The target is a SnoaL-like domain-containing protein from Bacillota, and the sequence used here may represent a single domain of it. Its binding site combines helix, strand and loop residues, with hydrophobic side chains interspersed among charged ones. The binder is a nanobody (VHH).

Target sequence: MLTKLPQPVDAFFHAANGPDPDAFIANFTNNAILIDGAHEYSGINAIKEWSETDVFAAKVKYEVTNTVQRNQEIVVTARVDGNFDKTGLPDPLMLDHHFIIKEGKISRLTVQISKTSN

Starting nanobody sequence: QVQLQESGGGLVMTGGSLRLSCAVSGRIDDDWVMAWFRQAPGKEREFVSGMLLINDATYSADSVKDRFTISRDKTKNTVYLQMNSLKPEDTAVYYCAATGYGVFKNRRAPEQYVYWGQGTQVTVSS

Structure prediction before any mutation:
């Protein structure tokens, strides 16, 4: 089931969980854009800095629970835990990851709290 | 783009109440956070109260949690801060702020907020 993820998406979660920061950033195109809320991170240097604080320093771990192909996106829902303030957050915390893949790498990633937690 | 505009500040006696409003123009997504901050003269801007729009969960600074309540009216695209039992130390410029939800970020830190209003003065007299 989980082996059905496209390579850069599967590698993204594997590297995040490792943790393996170098393998993590290798999944993005040079001009990739990451949207996390209202914050936009353009280019691999900005995304690497984002990951250092928001993924690796916070020791975030992902458990993929669902994957959907929608038009030109791959939407991956994951249960997320880590060393961050959980006050007021849904429990369990489920995040949707909207990936756009170009030439075998992630060209755009948008992260949102999942609205489909039925 | 999102624009925020506060209103409802003014002069009030100790023990009184005020309701601040933050009118939102533009679209905000359900996974955003809205918050109130305040800045008294000579002090750093400090967190007051915030709301996660995904589930309307609220969180407040300990100094105000029993007296101030954040809420919203989706139909008017407006966020409120109900301030009761006001004290002279509540005197400050109050700011409305918004950001898209960075789950791992410190939602009490003003540097995490992207959009800000101009502020409204609240003065609590003895």
């Amino acid at each position: 089931m989980l082996t059905k993820l496209p390579q850069p998406v599967d590698a993204f979660f594997h590297a995040a969980n490792g943790p393996d920061p170098d393998a993590f950033i290798a999944n993005f195109t040079n001009n990739a854009i990451l949207i996390d809320g209202a914050h936009e991170y353009s280019g691999i240097n900005a995304i690497k800095e984002w990951s250092e604080t928001d993924v690796f320093a916070a020791k975030v771990k992902y458990e993929v629970t669902n994957t959907v192909q929608r038009n030109q996106e791959i939407v991956v829902t994951a249960r997320v835990d880590g060393n961050f303030d959980k006050t007021g957050l849904p429990d369990p915390l489920m995040l949707d990851h909207h990936f756009i893949i170009k030439e075998g790498k992630i060209s755009r990633l948008t992260v949102q709290i999942s609205k489909t937690s039925n | 783009q999102v624009q925020l505009q506060e209103s409802g500040g003014g002069l009030v006696m100790t023990g009184g109440s005020l309701r601040l409003s933050c009118a939102v123009s533009g679209r905000i997504d359900d996974d955003w956070v809205m918050a109130w901050f305040r800045q008294a003269p000579g002090k750093e801007r400090e967190f007051v109260s915030g709301m996660l729009l995904i589930n309307d969960a609220t969180y407040s600074a300990d100094s105000v949690k029993d007296r101030f309540t954040i809420s919203r009216d989706k139909t008017k695209n407006t966020v409120y801060l109900q301030m009761n039992s006001l004290k002279p130390e509540d005197t400050a410029v109050y700011y409305c702020a918004a950001t898209g939800y960075g789950v791992f970020k410190n939602r009490r830190a003003p540097e995490q907020y992207v959009y800000w209003g101009q502020g409204t003065q609240v003065t609590v007299s003895s």

Every structure here is a computed model and every outcome a prediction drawn from such models, with nothing measured. Residues are numbered sequentially along each chain, without an antibody numbering scheme. Each nanobody mutant is compared with the baseline, the best design so far.

## Mutant 1: p.Asn55Phe

With p.Asn55Phe in CDR2, predicted binding is about the same. Asn55 hydrogen-bonds to the backbone of target Gly88, whereas phenylalanine rests against target Pro90 and Ile113. The nonpolar contact seems to make up for the lost bond without adding more, and the starting design remains the baseline.

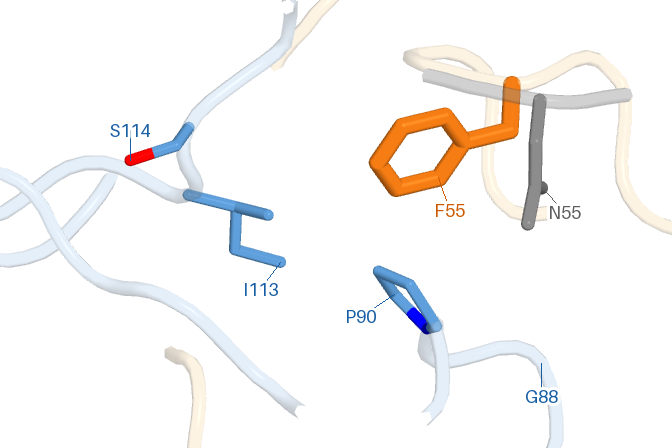
The site of p.Asn55Phe, with the old side chain gray, the new one orange, and target Gly88, Pro90, Ile113 and Ser114 blue. In every panel, a dashed line is a polar contact in that particular model; the text goes by what most predictions agree on, which may be fewer bonds.

## Mutant 2: p.Arg107Lys

The CDR3 mutation p.Arg107Lys leaves predicted affinity essentially unchanged. Arg107 forms a salt bridge with target Asp85 and a hydrogen bond to the backbone of target Thr87. Lysine instead bonds to Asp85 through its own backbone. Elsewhere, binder Gly100 gains a backbone hydrogen bond to target His39, while binder Val103 leaves target Ile113. Keeping a positive charge near the aspartate may be sufficient. Arg107 stays.

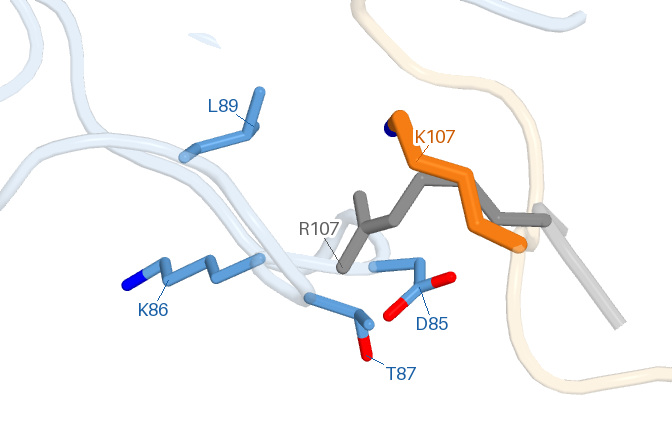
The site of p.Arg107Lys beside target Asp85, Lys86, Thr87 and Leu89.

## Mutant 3: p.Asp31Gln

In CDR1, p.Asp31Gln is predicted to improve binding. Aspartate only grazes target Gln112 and Ile113. Glutamine lies against the former and hydrogen-bonds to the backbone of the latter, probably because it is longer and its amide can donate a hydrogen bond. Although binder Ile54 loses contact with target Lys115, Gln31 enters the baseline.

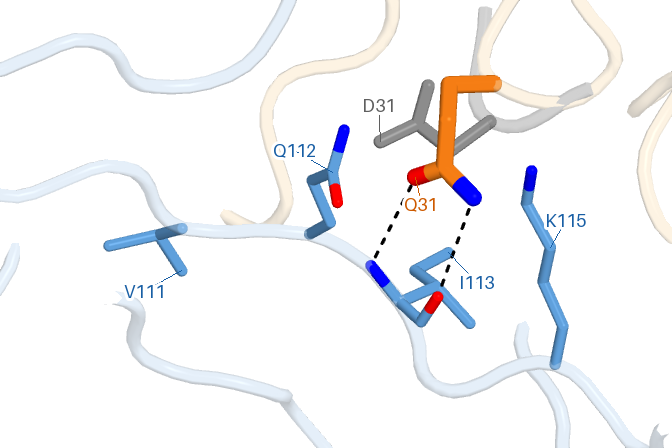
The site of p.Asp31Gln with target Val111, Gln112, Ile113 and Lys115.

## Mutant 4: p.Ile54Thr

For p.Ile54Thr in CDR2, computed binding goes down. Ile54 sits against target Ile113, a pairing of hydrophobic side chains that the smaller, more polar threonine may not sustain. The threonine cannot be placed reliably in the model, so this explanation is tentative. Ile54 is kept.

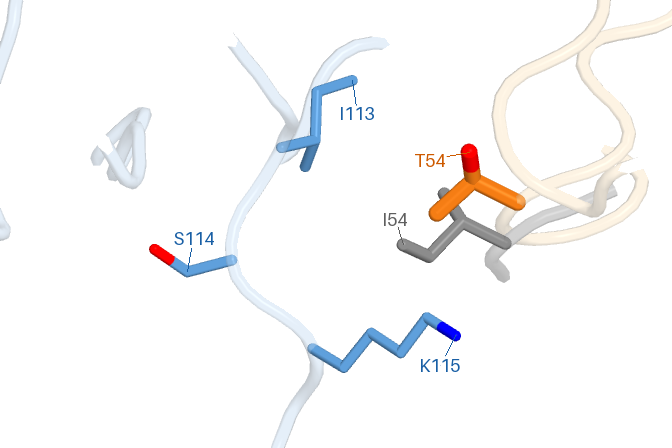
The site of p.Ile54Thr near target Ile113, Ser114 and Lys115.

## Mutant 5: p.Arg107Gln

The CDR3 mutation p.Arg107Gln is computed to be unfavorable. Arginine engages target Asp85, Thr87 and Leu89, while neutral glutamine merely brushes Asp85. Contacts also shift in CDR1 and CDR2, but the missing charge and reach are the likely cost. The baseline is unchanged.

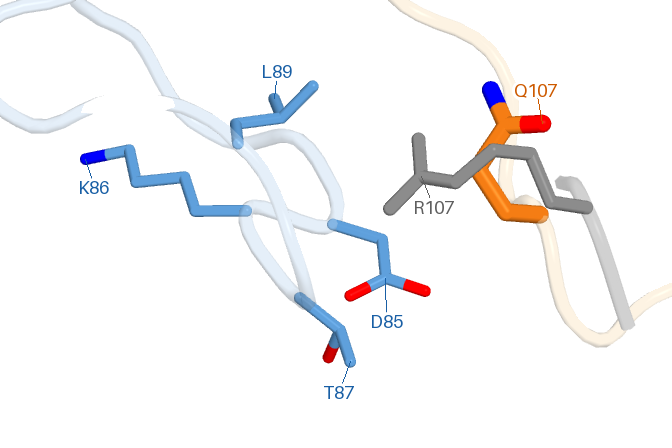
The site of p.Arg107Gln with target Asp85, Lys86, Thr87 and Leu89.

## Mutant 6: p.Asp29Tyr

With p.Asp29Tyr in CDR1, predicted affinity falls. Asp29 makes marginal contact with target Lys115, and tyrosine finds no stable partner. Binder Tyr101 also loses contact with target Leu89. The aspartate may supply a longer-range attraction to the lysine, and it is retained.

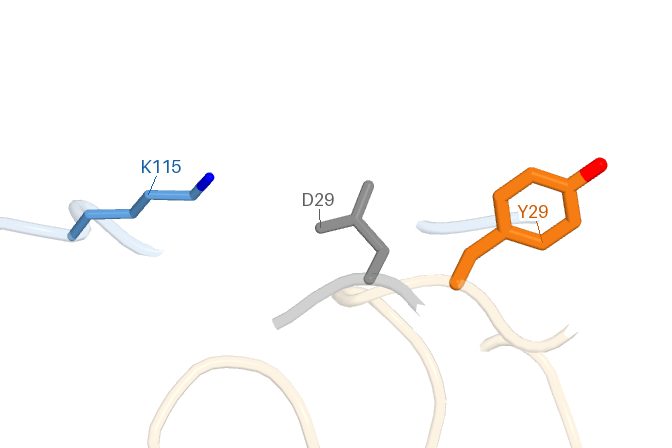
The site of p.Asp29Tyr and target Lys115.

## Mutant 7: p.Leu52Thr

In CDR2, p.Leu52Thr leaves computed binding roughly level. Leucine covers target Gly88 and Leu89. Threonine gives up Leu89 but stays against Gly88 and hydrogen-bonds to its backbone, while binder Ile54 picks up target Pro90 and Lys115. The gains and loss appear to cancel, and the baseline keeps Leu52.

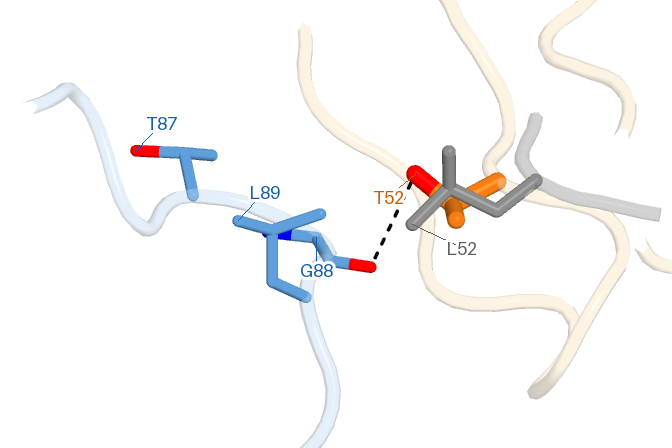
The site of p.Leu52Thr beside target Thr87, Gly88 and Leu89.

## Mutant 8: p.Gln31Ile

The CDR1 mutation p.Gln31Ile is predicted to impair binding. Glutamine's contact with target Gln112 and its bond to the target Ile113 backbone both disappear, and isoleucine makes no lasting contact. A branched hydrocarbon cannot replace the amide's hydrogen bond, which plausibly explains the result, though other contacts rearrange too. Gln31 stays.

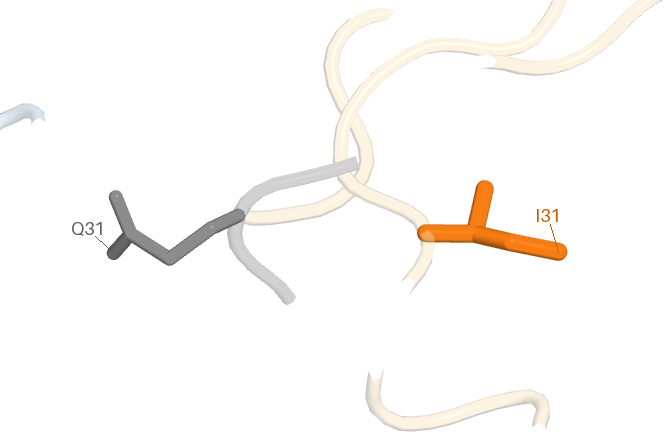
The site of p.Gln31Ile, with the old binder superimposed on the new pose and no target residue near enough to draw.

## Mutant 9: p.Arg107Ser

With p.Arg107Ser in CDR3, predicted binding is weaker. Arginine's salt bridge to target Asp85, bond to target Thr87 and contact with target Leu89 give way to a faint touch on Thr87. Serine is uncharged and probably too short to hold this loop. Shifts elsewhere, including a new bond from the binder Val103 backbone to target Asp36, do not compensate, and Arg107 remains.

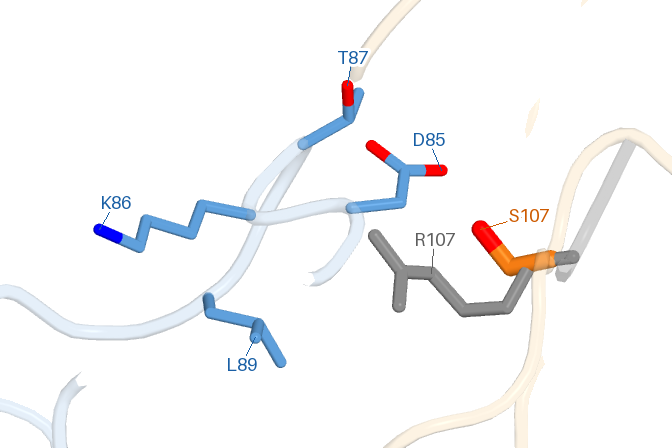
The site of p.Arg107Ser near target Asp85, Lys86, Thr87 and Leu89.

## Mutant 10: p.Gly102Ser

For p.Gly102Ser in CDR3, computed binding goes up. Glycine only skims target Asp36 and Gly37, whereas serine settles against Asp36 and hydrogen-bonds to it. A small hydroxyl group suits a nearby carboxylate, and this apparently outweighs the loss of contact between binder Phe104 and target Val80. Ser102 joins Gln31 in the baseline.

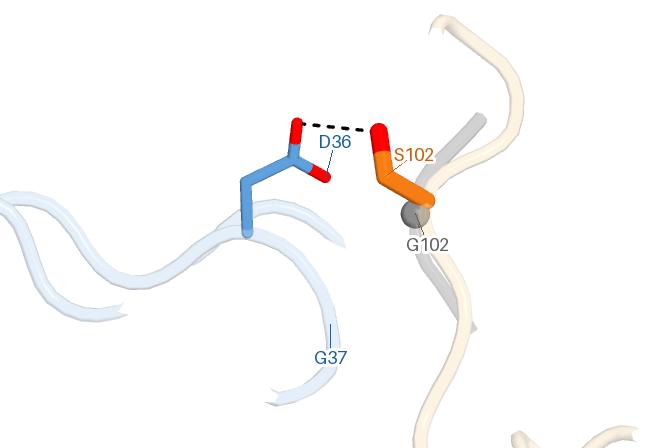
The site of p.Gly102Ser with target Asp36 and Gly37.

## Mutant 11: p.Arg107Thr

In CDR3, p.Arg107Thr is computed to be unfavorable. In the current baseline, arginine bonds to the backbones of target Asp85 and Thr87 and pairs with the Asp85 charge. Threonine has no persistent target contact, and binder Val103 parts from target Ile113. Together with the lysine, glutamine and serine results, this suggests a preference for a long, positive side chain. The mutation is dropped.

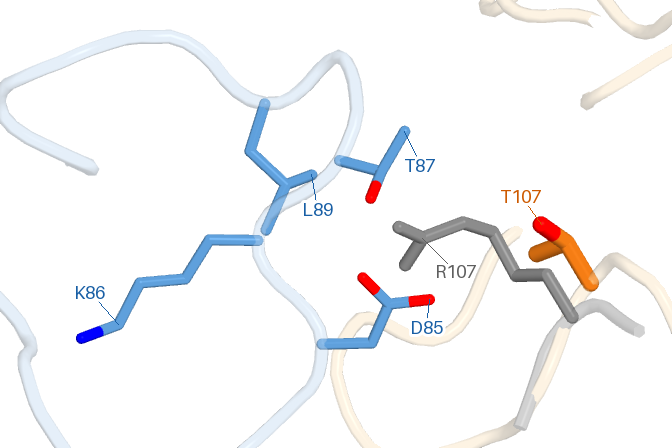
The site of p.Arg107Thr alongside target Asp85, Lys86, Thr87 and Leu89.

## Mutant 12: p.Thr99Ser

With p.Thr99Ser in CDR3, predicted affinity falls. Threonine grazes target Ala38, and serine grazes target Ala38 and His39, so direct contacts explain little. The effect may come through loop shape, since binder Val103 trades target Leu89 and Leu95 for target Phe84. Thr99 is kept.

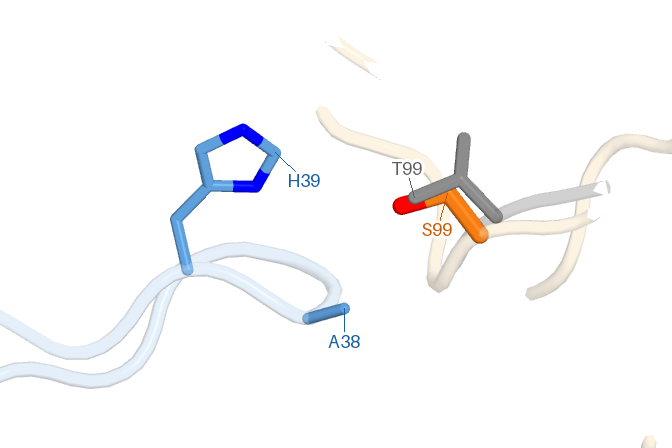
The site of p.Thr99Ser near target Ala38 and His39.

## Mutant 13: p.Gly100Arg

With p.Gly100Arg in CDR3, predicted binding is much stronger. Arginine preserves glycine's main-chain hydrogen bond with the backbone of target Ala38 and adds contact with target Gly37. Binder Ile54 now reaches target Pro90 and binder Phe104 regains target Val80, although binder Arg107 loses its salt bridge to target Asp85.

Replacing glycine may stiffen the loop, and a positive charge may suit the site's aspartates, but the contacts alone do not account for so large a gain. Arg100 is carried into the baseline.

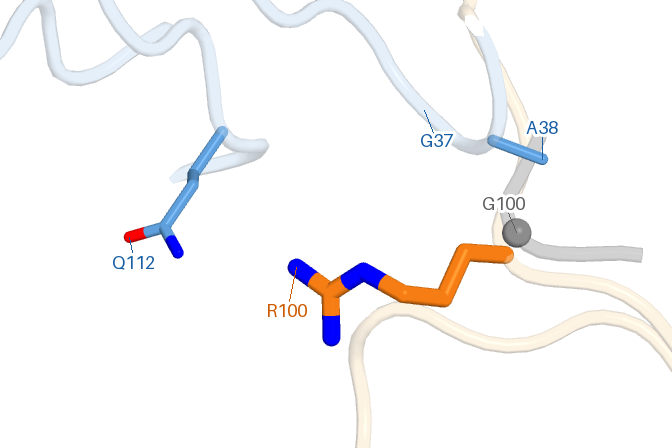
The site of p.Gly100Arg with target Gly37, Ala38 and Gln112.

## Mutant 14: p.Phe104Glu

The CDR3 mutation p.Phe104Glu is predicted to impair binding. Phenylalanine nestles among target Trp50, Asp54, Val60, Val80, Phe84 and Leu95, a mostly hydrophobic pocket. Glutamate retains only Asp54 and Phe84 from this set and brings a negative charge close to target Asp36 and Asp54. Lost packing and repulsion probably both contribute. Phe104 stays.

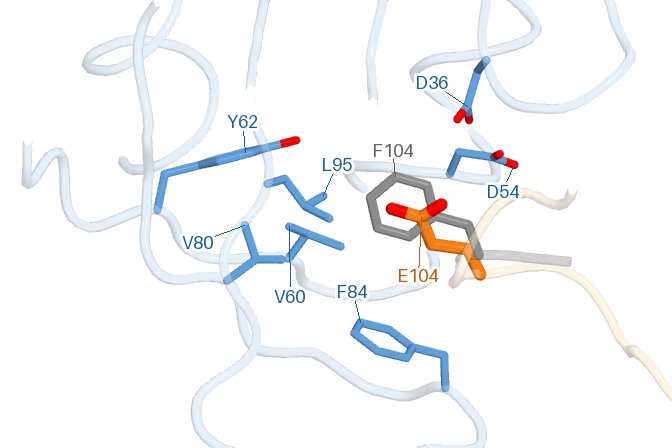
The site of p.Phe104Glu among target Asp36, Asp54, Val60, Tyr62, Val80, Phe84 and Leu95.

## Mutant 15: p.Arg100Asn

For p.Arg100Asn in CDR3, computed binding goes down. Both residues contact target Gly37 and make the backbone bond with target Ala38, so local contacts do not separate them. Binder Ile54 loses target Pro90, while binder Lys105 gains target His39. Arginine's charge or length may matter beyond simply replacing glycine, and the baseline retains it.

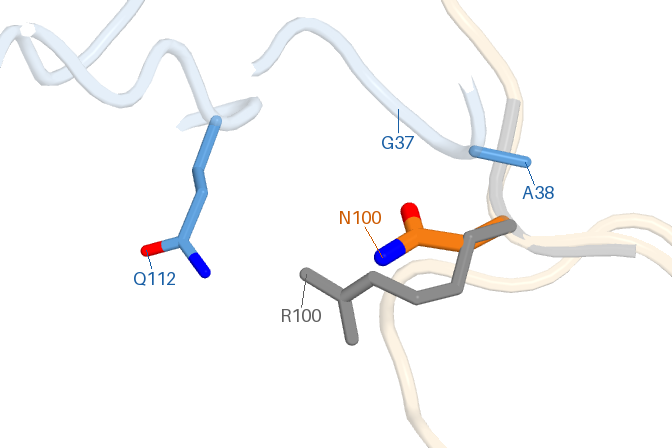
The site of p.Arg100Asn beside target Gly37, Ala38 and Gln112.

## Mutant 16: p.Gln31Tyr

With p.Gln31Tyr in CDR1, predicted binding is weaker. Tyrosine spreads across target Gln112, Ile113 and Lys115 but lacks glutamine's bond to the Ile113 backbone. Binder Phe104 also slips away from target Val80. As with isoleucine, the missing hydrogen bond is a likely cause, and Gln31 is kept.

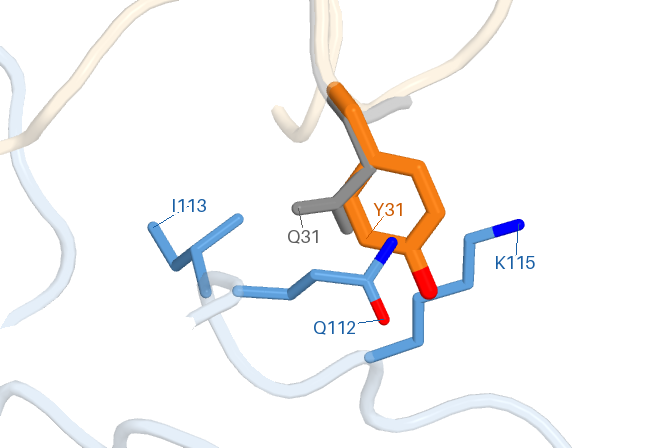
The site of p.Gln31Tyr with target Gln112, Ile113 and Lys115.

## The best design

The top-ranked variant combines p.Asp31Gln, p.Gly100Arg and p.Gly102Ser. Its predicted binding is much stronger than that of the starting nanobody, and its interface is modeled with confidence.

Final nanobody sequence: QVQLQESGGGLVMTGGSLRLSCAVSGRIDDQWVMAWFRQAPGKEREFVSGMLLINDATYSADSVKDRFTISRDKTKNTVYLQMNSLKPEDTAVYYCAATRYSVFKNRRAPEQYVYWGQGTQVTVSS

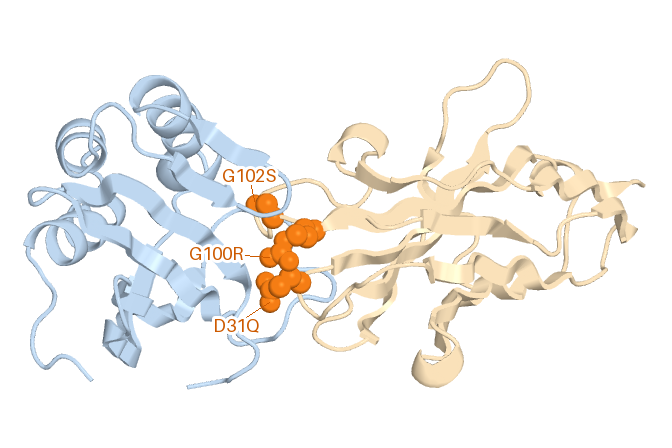
The whole final complex, with the target pale blue, the binder pale orange, and the side chains that differ from the start as orange spheres.

## What the predictions favor

The predictions favor a CDR3 with a hydrophobic center and polar or positive neighbors. Binder Phe104 fills the mostly nonpolar pocket, and binder Val103 lies against target Leu89, Leu93 and Leu95. Around them, the preferred binder residues are arginine at 100 beside target Gly37 and Ala38, a small hydrogen-bond donor at 102 for target Asp36, and a long, positive side chain at 107 for the target loop around Asp85. Binder Lys105 forms a salt bridge with target Asp54 and binder Gln112 bonds to target His39, though these positions, like 103, are untested by mutation.

Outside CDR3, the models prefer glutamine at binder position 31, bonding to the target Ile113 backbone, and, more tentatively, a hydrophobic residue at 54. Binder positions 52 and 55 each tolerate the tested exchange between packing and hydrogen bonding.

The predictions argue against a negative charge at binder position 104, shorter neutral residues at 100 or 107, and side chains at 31 that give up the hydrogen bond. They also favor keeping binder Asp29 and Thr99, where the tested replacements lower predicted affinity even though neither residue makes much direct contact with the target.